# Refining an antibody Fv against XisI, swap by swap

The surface that this antibody Fv covers on XisI, a protein from an Acidobacteriota bacterium, spans strands, loops and parts of helices. It mixes nonpolar side chains with charged and polar groups.

Target sequence: MDKLKKYREILRSIILRYANYNPSYSKTDWLPICDDERGEYLLVDVGWKENEERTYLTVFHFRIKNDKIYVEQDNTDASPVQQMLDAGVPKEDIVLAFYSPSHRKLTDFALA

Starting Fv: VH: QVQLQESGPGLVKPSETLSLTCTVSGSSLSVYIFHWVRQPPGKGLEGLGVIFFSDKSAYNSALMSRVTISKDNSKSQVSLKMSSLTAADTAVYYCARQGHNMALGVWGQGTTVTVSS VL: DIQMTQSPSSLSASLGDRVTISCSASQGYSRYLNWYQQKPDGTVKLLIYYHHRLASGVPSRFSGSGSGTDYTLTISSLQPEDIATYYCQQFDLFLATFGGGTKLEIK

The two are predicted to dock like this:
Amino acid sequence: MDKLKKYREILRSIILRYANYNPSYSKTDWLPICDDERGEYLLVDVGWKENEERTYLTVFHFRIKNDKIYVEQDNTDASPVQQMLDAGVPKEDIVLAFYSPSHRKLTDFALA
Amino acid sequence: QVQLQESGPGLVKPSETLSLTCTVSGSSLSVYIFHWVRQPPGKGLEGLGVIFFSDKSAYNSALMSRVTISKDNSKSQVSLKMSSLTAADTAVYYCARQGHNMALGVWGQGTTVTVSS
Amino acid sequence: DIQMTQSPSSLSASLGDRVTISCSASQGYSRYLNWYQQKPDGTVKLLIYYHHRLASGVPSRFSGSGSGTDYTLTISSLQPEDIATYYCQQFDLFLATFGGGTKLEIK
Repeated sequence: MDKLKKYREILRSIILRYANYNPSYSKTDWLPICDDERGEYLLVDVGWKENEERTYLTVFHFRIKNDKIYVEQDNTDASPVQQMLDAGVPKEDIVLAFYSPSHRKLTDFALA
Repeated sequence: QVQLQESGPGLVKPSETLSLTCTVSGSSLSVYIFHWVRQPPGKGLEGLGVIFFSDKSAYNSALMSRVTISKDNSKSQVSLKMSSLTAADTAVYYCARQGHNMALGVWGQGTTVTVSS
Repeated sequence: DIQMTQSPSSLSASLGDRVTISCSASQGYSRYLNWYQQKPDGTVKLLIYYHHRLASGVPSRFSGSGSGTDYTLTISSLQPEDIATYYCQQFDLFLATFGGGTKLEIK
């Protein structure tokens, strides 16, 4: 079993699951962007609010880098990291890149 | 939905040890960092300490000799112990969960502790 | 240790007014400045994280800005439910460090 193929499938599944939960009252789109070749997986909130303010922000950004999953952005109360663990990704293959290097040392996850 | 609820004795005597428990529902303790924060009457919020994924803790330097934060993953509980209480420790005590966005996104309702003879 | 200075400590404003609250740090280069709202009943919620991003469910009348050591929270049109005390917060290493708070009242 190719580990990186498994990780790509897990990350795609997470991105697509959350893209389907965008609230119906929202005027913005949650756009899934999955690039297996580059190992980049994003969920982007794009649009215009009711008061005509621009919305353009990253909800999730995961990367496959150095045979590990880098969690670059998580702007939710959800736990995509727990979903990765439940799907069988070991902690040593997950980098919590939204924490600074000093904060990562206080976790059980990979440093890099 | 995630909920945090503080519980503890309410009234405690000087020199005794305070024990508070934060019960966490709807959230794993293993992928989030938890904080204790207090607010003395008429004053602002003061961070007391934090417990990490690895069960390591960090504490407010002014209080570190008196404070211990621990957790029990099987009970979904985060605990605070504070020894050598004085009237200055009278406050509302909150637990809070640090989100992956580097902010305290979920707070308990707080529990009032009065230190009085 | 980082000292967080909020100003003003209290203010009164009319409904519909634009309100600005300031927060400054004595040292440090953190851009992870957060804003919290504490209602009169003691309930605390996150308003703004990373100095400018709205937390989920926060009305668009709230905004944050700033750079370096100086940051602001703005309410573009004050509403009755905005009666609260507002706190800025940073992490000093790992510990949450709060400003002194700004109590907002409606005249």

All structures and outcomes here are computed, reflecting predicted interface quality with no experiment behind them. Residues are numbered sequentially along each chain, not by an antibody scheme. Each candidate is compared with the parent sequence, meaning the best design so far.

## Light-chain Y49H

This framework swap is computed to be neutral, so the parent sequence stays. Neither version settles into a reliable pose, leaving no contacts to interpret.

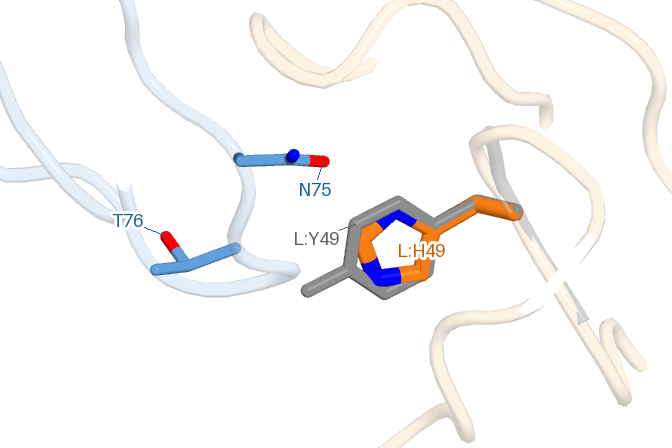
Light-chain Y49H near target N75 and T76, with the old binder laid onto the new pose, the old side chain gray, the new one orange and target residues blue. In every panel, a dashed line is a polar contact in that particular model; the description keeps to bonds found in a majority of the models.

## Heavy-chain F53M

Methionine at this CDR-H2 position is computed to be strongly favorable and joins the parent sequence. The Fv now has a credible pose, with the methionine resting against target T107. A flexible, unbranched side chain may fit here more easily than a rigid ring.

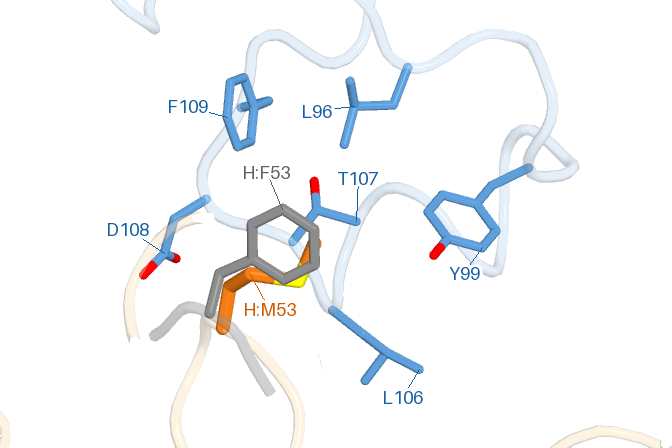
Heavy-chain F53M among target L96, Y99, T107 and F109.

## Light-chain R53Y

This CDR-L2 swap is computed to be favorable and is carried forward. Arginine forms a salt bridge with target D45 and a hydrogen bond to the backbone of target N75. Tyrosine gives up both, but hydrogen-bonds to D45 and still lies against target L57 and N75.

Elsewhere, heavy-chain M102 meets target F98, and the light-chain L54 backbone bonds to target Y25. A ring with a polar tip seems to suit this mixed patch without needing a charge.

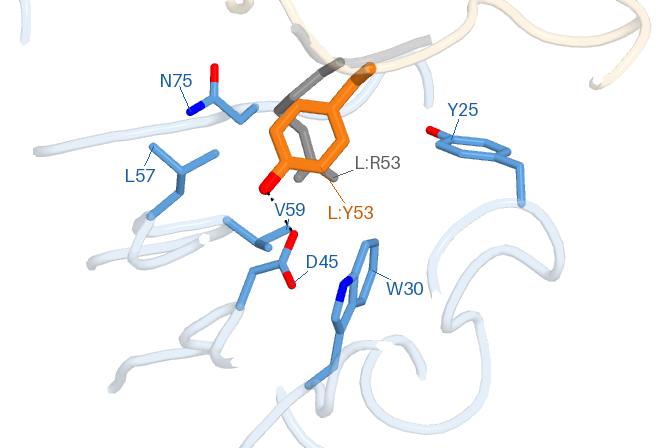
Light-chain R53Y beside target D45, L57 and N75.

## Heavy-chain M53P

Proline is computed to be strongly unfavorable, so methionine stays. Contact with target T107 persists, but heavy-chain V31 leaves target L85 and heavy-chain M102 leaves target F98. New packing elsewhere on target N75 and L57 does not compensate. Proline's constrained backbone may shift how the Fv sits.

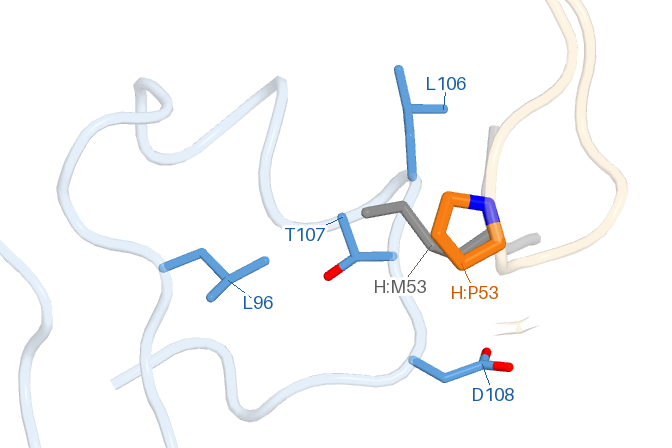
Heavy-chain M53P near target L96, L106 and T107.

## Heavy-chain S30Q / light-chain L54I

The pair is computed to make no real difference and is set aside. Heavy-chain position 30 bonds to target K91 through its backbone, which glutamine supplies as well as serine. The light-chain isoleucine only grazes target Y25 and loses the backbone bond there, suggesting that this contact matters little.

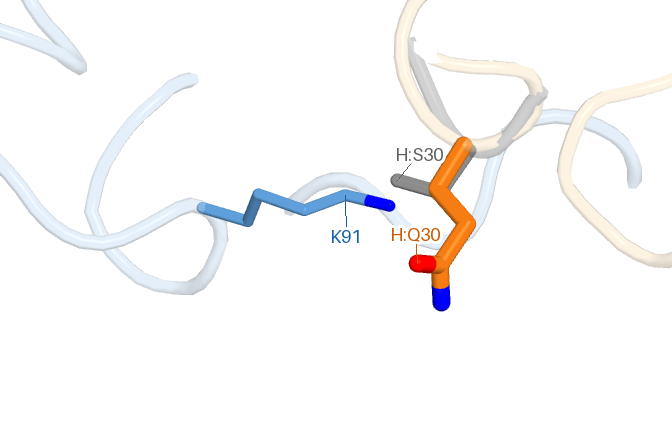
Heavy-chain S30Q next to target K91.

## Heavy-chain M53Y

This candidate is computed to be strongly unfavorable and is dropped. Where methionine lies against target T107, tyrosine leaves the Fv without a dependable pose. That echoes the starting phenylalanine and suggests a poor fit for aromatic rings.

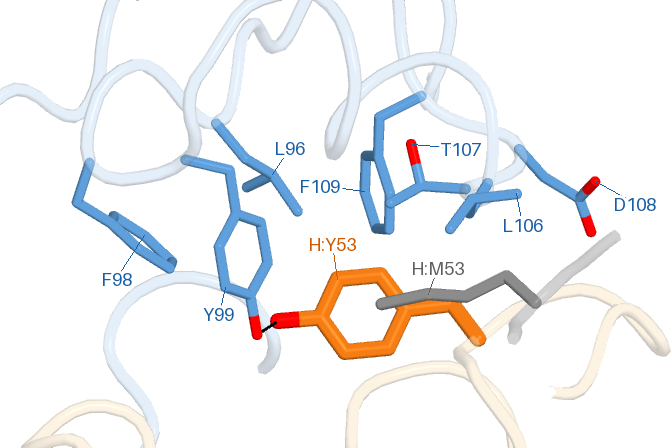
Heavy-chain M53Y among target L96, Y99, T107 and F109.

## Heavy-chain F52I

Isoleucine at this CDR-H2 position is computed to be highly unfavorable, so phenylalanine remains. The ring sits against target L106, whereas the isoleucine version has no trustworthy pose. Being hydrophobic is apparently not enough here.

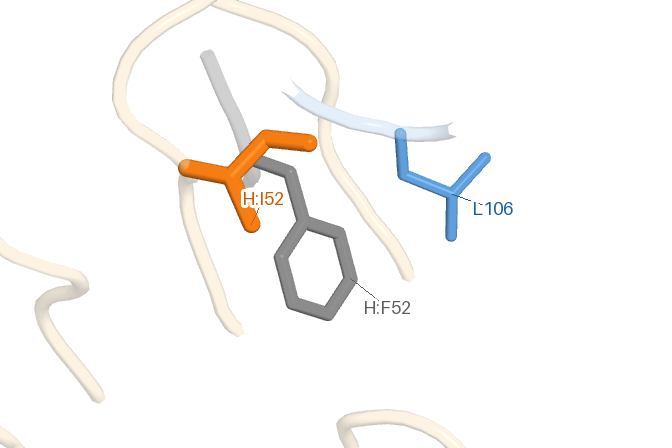
Heavy-chain F52I beside target L106.

## Heavy-chain I33E / light-chain Y32R

Together these swaps are computed to be favorable, and both enter the parent sequence. In CDR-H1, isoleucine hardly reaches target Y99, while glutamate hydrogen-bonds to target Y99 and H103, both able to donate to a carboxylate. In CDR-L1, arginine keeps tyrosine's bond to target Q73 and adds one to target N75.

Heavy-chain M53 now also touches target L96 and Y99, and heavy-chain S30 gains a side-chain bond to target K91, although heavy-chain M102 loses target F98. Better polar pairing is a plausible cause, but neither swap can be credited alone.

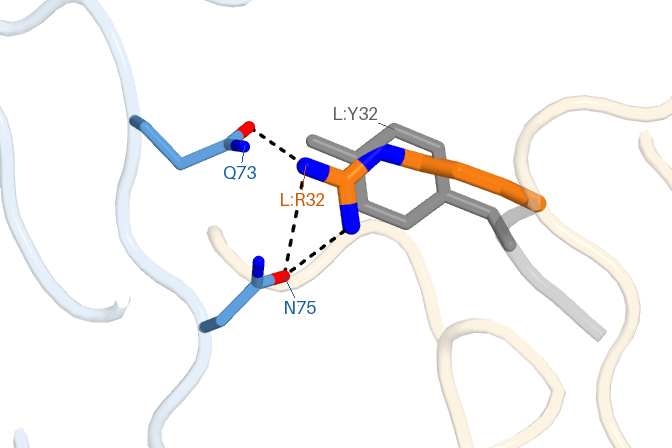
Light-chain Y32R with target Q73 and N75.

## Heavy-chain M53F

Restoring phenylalanine is computed to be strongly unfavorable, and methionine is kept. The ring retains target L96, T107 and F109 but misses target Y99. Heavy-chain S30 also loses its bonds to target K91, and heavy-chain V31 leaves target L85. The ring may fit only by displacing the neighboring CDR-H1.

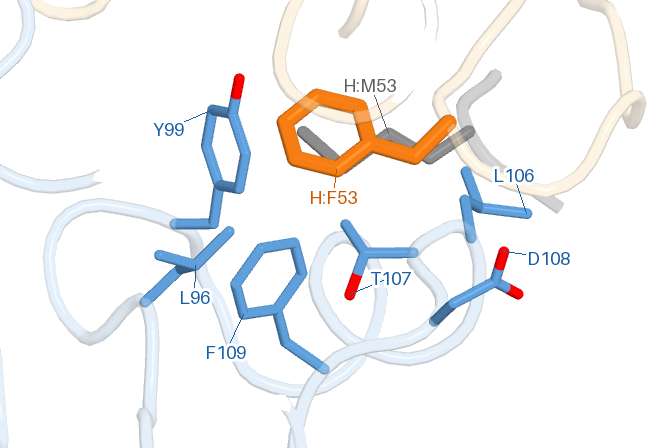
Heavy-chain M53F among target L96, Y99, T107 and F109.

## Heavy-chain S54W/K56I

These CDR-H2 swaps are computed to be unfavorable by a wide margin and are discarded. Serine bonds to the backbone of target L106 through both its own backbone and its hydroxyl. Tryptophan keeps the first bond and reaches target T107, but loses the second. Isoleucine touches target L106 just as lysine does. The missing hydroxyl may matter, though added bulk or lost charge could too.

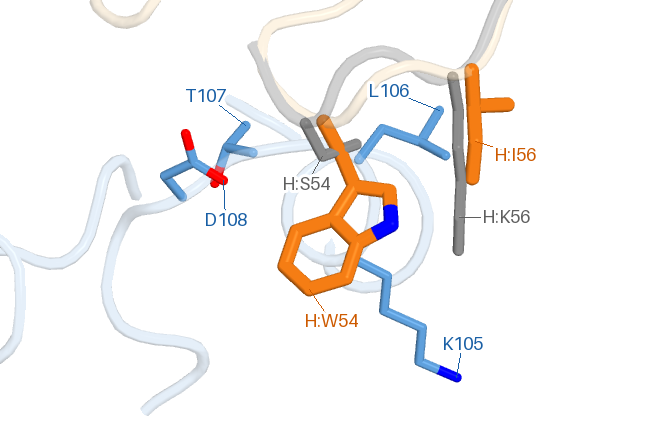
Heavy-chain S54W/K56I along target K105, L106, T107 and D108.

## Heavy-chain K56H/N101S / light-chain R32Q

This combination is computed to be strongly unfavorable, leaving the parent sequence unchanged. Histidine preserves the contact with target L106. In CDR-H3, asparagine lies against target N75 and T76 and bonds to the T76 backbone, whereas the shorter serine only brushes that region.

The light-chain glutamine loses arginine's bonds to target Q73 and N75, and light-chain S56 releases target D77. Thinning this polar network probably explains the result.

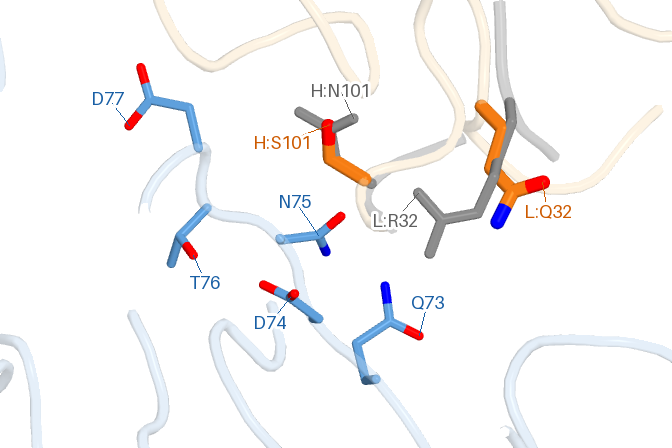
Heavy-chain N101S and light-chain R32Q near target Q73 through D77.

## Heavy-chain F52L

Leucine is computed to be highly unfavorable and is not adopted. In this parent sequence, phenylalanine spans target H103 and L106, while leucine reaches only L106. The heavy-chain S30 backbone also loses target K91. Together with the isoleucine result, this suggests a need for a broad, flat ring.

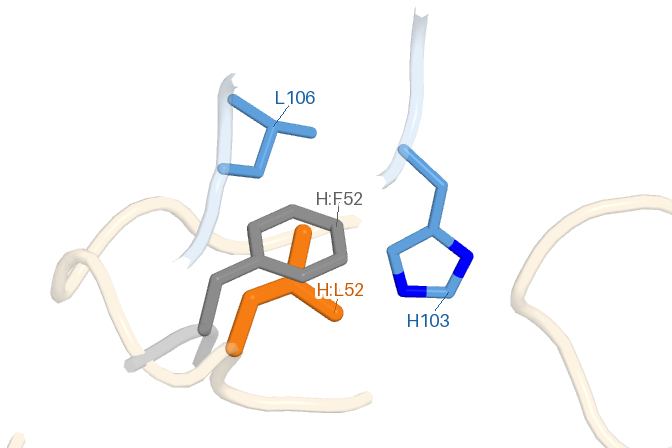
Heavy-chain F52L beside target H103 and L106.

## Heavy-chain S54G/N101K / light-chain Y49S

The set is computed to be strongly unfavorable and is rejected. Glycine retains only the backbone bond to target L106. The light-chain serine loses tyrosine's packing on target N75 and T76 and its bond to the N75 backbone. Lysine trades asparagine's hold on target T76 for a backbone bond to target D74 and a salt bridge with target D77.

Elsewhere, the heavy chain gains contacts with target S79 and D74 but loses target K91 and L85. A new salt bridge does not guarantee a better predicted interface.

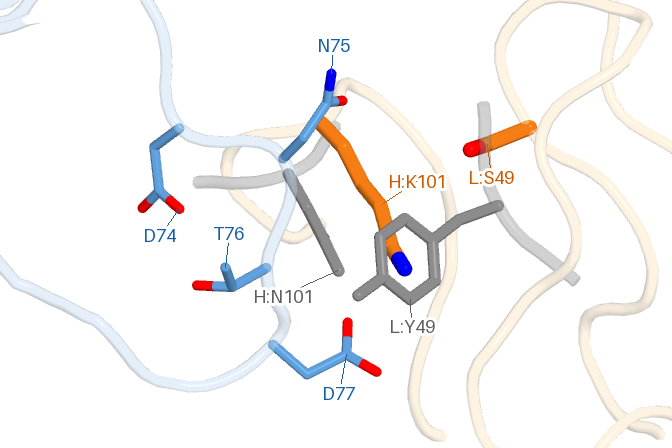
Heavy-chain N101K and light-chain Y49S near target D74 through D77.

## Light-chain Y50F

Removing this CDR-L2 hydroxyl is computed to be neutral, and tyrosine stays. Both rings rest on target L57 and N75, so the hydroxyl appears dispensable.

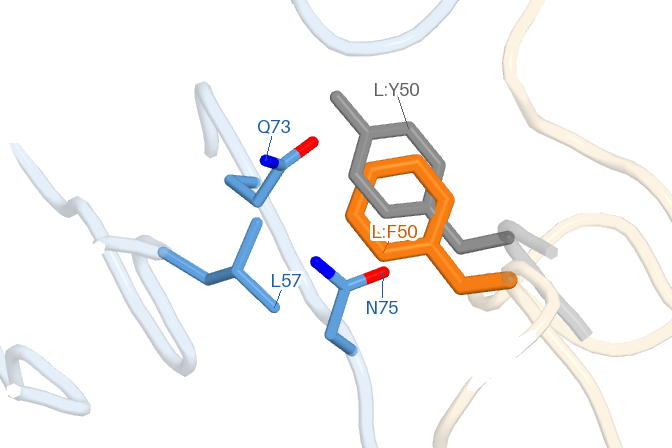
Light-chain Y50F with target L57, Q73 and N75.

## Heavy-chain S30T/M102F / light-chain Y53W

This candidate is computed to be favorable and becomes the parent sequence. In CDR-H3, methionine touches only target Y99, while phenylalanine also covers target F98. Threonine keeps the side-chain bond to target K91, though not the backbone one. Tryptophan, another ring with a hydrogen-bond donor, preserves tyrosine's contacts with target D45, L57 and N75.

Heavy-chain N101 adds a backbone bond to target D74 and light-chain H52 bonds to target D45, while light-chain Y50 leaves target N75. Wider aromatic packing may help, but the swaps' effects cannot be separated.

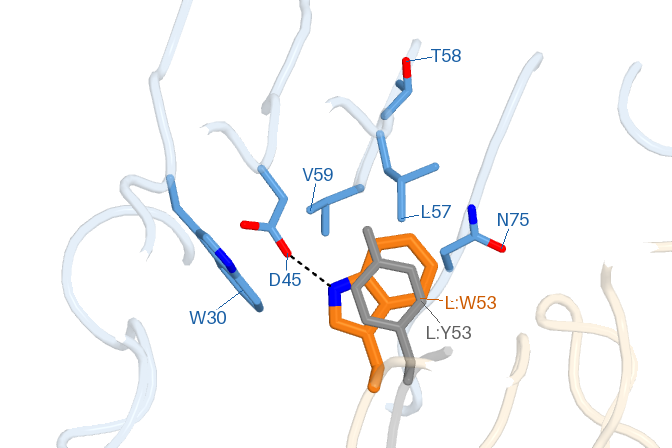
Light-chain Y53W beside target W30, D45, L57 and N75.

## Heavy-chain N101H/F102Y / light-chain Y49I

These swaps are computed to be unfavorable, and none is kept. Histidine exchanges asparagine's bond to the target T76 backbone for one to target D77. Tyrosine bonds to the backbone of target F98 instead of packing against that residue. Isoleucine scarcely reaches target N75, which the old light-chain ring both covers and bonds to.

Light-chain R32 and H52 also lose bonds to target N75 and D45, respectively. Such losses appear to outweigh new heavy-chain contacts with target D77, S79 and V81.

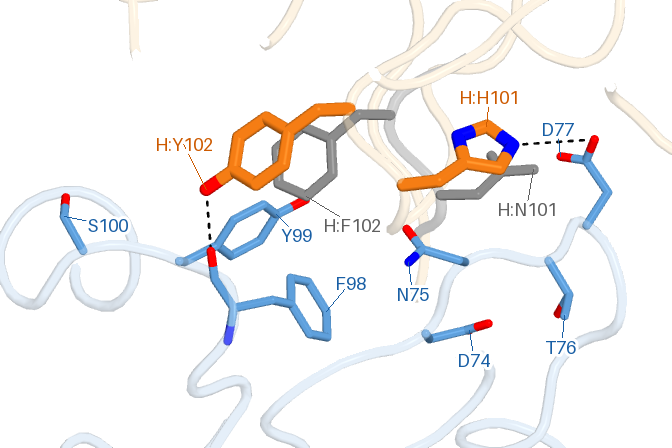
Heavy-chain N101H/F102Y near target N75, T76, D77, F98 and Y99.

## Heavy-chain S54T/F102P / light-chain F94K

The combination is computed to be unfavorable, so the parent sequence stands. Threonine reaches target T107 but, despite its hydroxyl, lacks serine's side-chain bond to the target L106 backbone. Proline abandons target F98 and Y99.

In CDR-L3, lysine keeps target H103 and adds target L106, to which heavy-chain M53 also gains a backbone bond. The lost aromatic packing and hydroxyl bond are plausible costs.

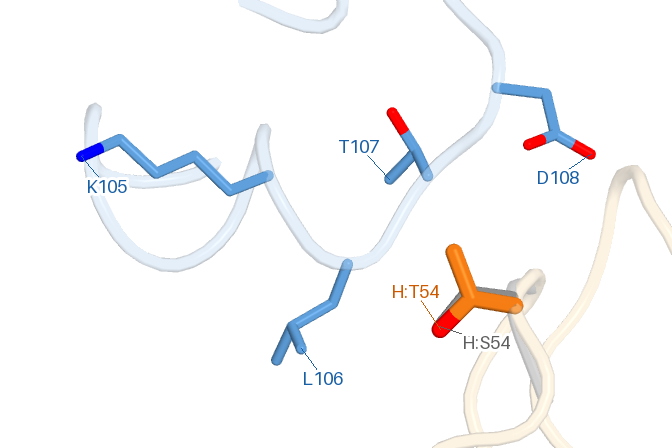
Heavy-chain S54T along target K105 through D108.

## Heavy-chain Y32E

This CDR-H1 swap is computed to be neutral and is not carried forward. Tyrosine hydrogen-bonds to target S79, which glutamate merely skims, and heavy-chain V31 loses target F109. The contacts do not explain why these losses cost so little.

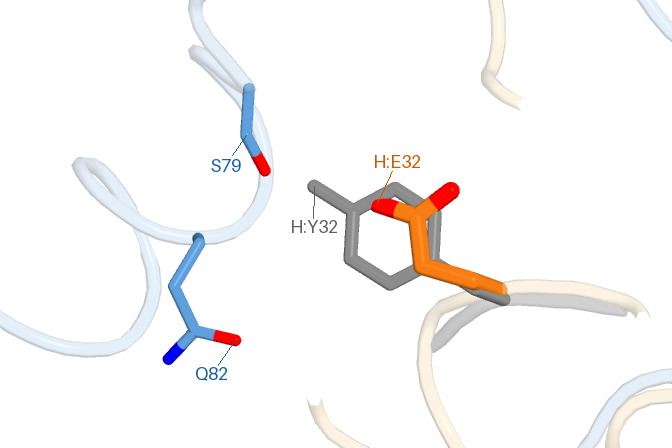
Heavy-chain Y32E near target S79 and Q82.

## The resulting design

The best design carries heavy-chain S30T/I33E/F53M/M102F and light-chain Y32R/R53W. It is computed to be far more favorable than the start, with a confidently predicted interface.

Final Fv: VH: QVQLQESGPGLVKPSETLSLTCTVSGSSLTVYEFHWVRQPPGKGLEGLGVIFMSDKSAYNSALMSRVTISKDNSKSQVSLKMSSLTAADTAVYYCARQGHNFALGVWGQGTTVTVSS VL: DIQMTQSPSSLSASLGDRVTISCSASQGYSRRLNWYQQKPDGTVKLLIYYHHWLASGVPSRFSGSGSGTDYTLTISSLQPEDIATYYCQQFDLFLATFGGGTKLEIK

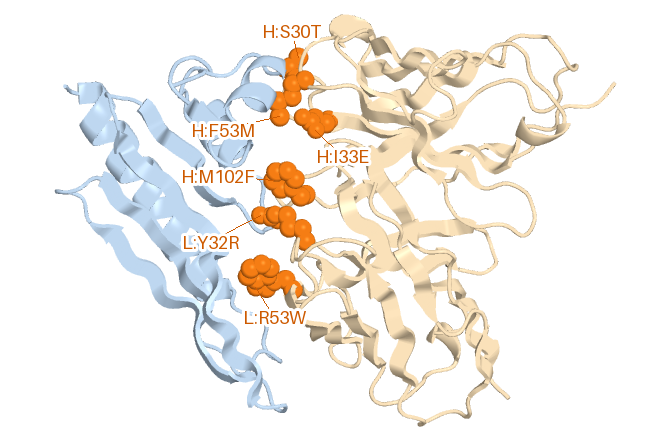
The whole final complex, with the target pale blue, the binder pale orange and side chains that differ from the start as orange spheres.

## What XisI wants from a binder

Around target L96, Y99 and L106 through F109, the predictions favor flexible methionine at heavy-chain 53 beside phenylalanine at heavy-chain 52. Single swaps argue against phenylalanine, tyrosine or proline at the former, and leucine or isoleucine at the latter. Facing target D45 and L57, the predictions favor a hydrogen-bonding aromatic over arginine at light-chain 53.

The other predicted preferences come from combined swaps and are less certain. On the heavy chain, they are glutamate at 33 for target Y99 and H103, serine at 54 for the target L106 backbone, and phenylalanine at 102 for target F98 and Y99. Heavy-chain 30 and 32 and light-chain 50 and 54 appear more tolerant.

Along the polar stretch from target Q73 to T76, the predictions favor heavy-chain N101, light-chain R32 and light-chain Y49. They argue against shortening these side chains or giving up their hydrogen bonds, even when new contacts appear nearby.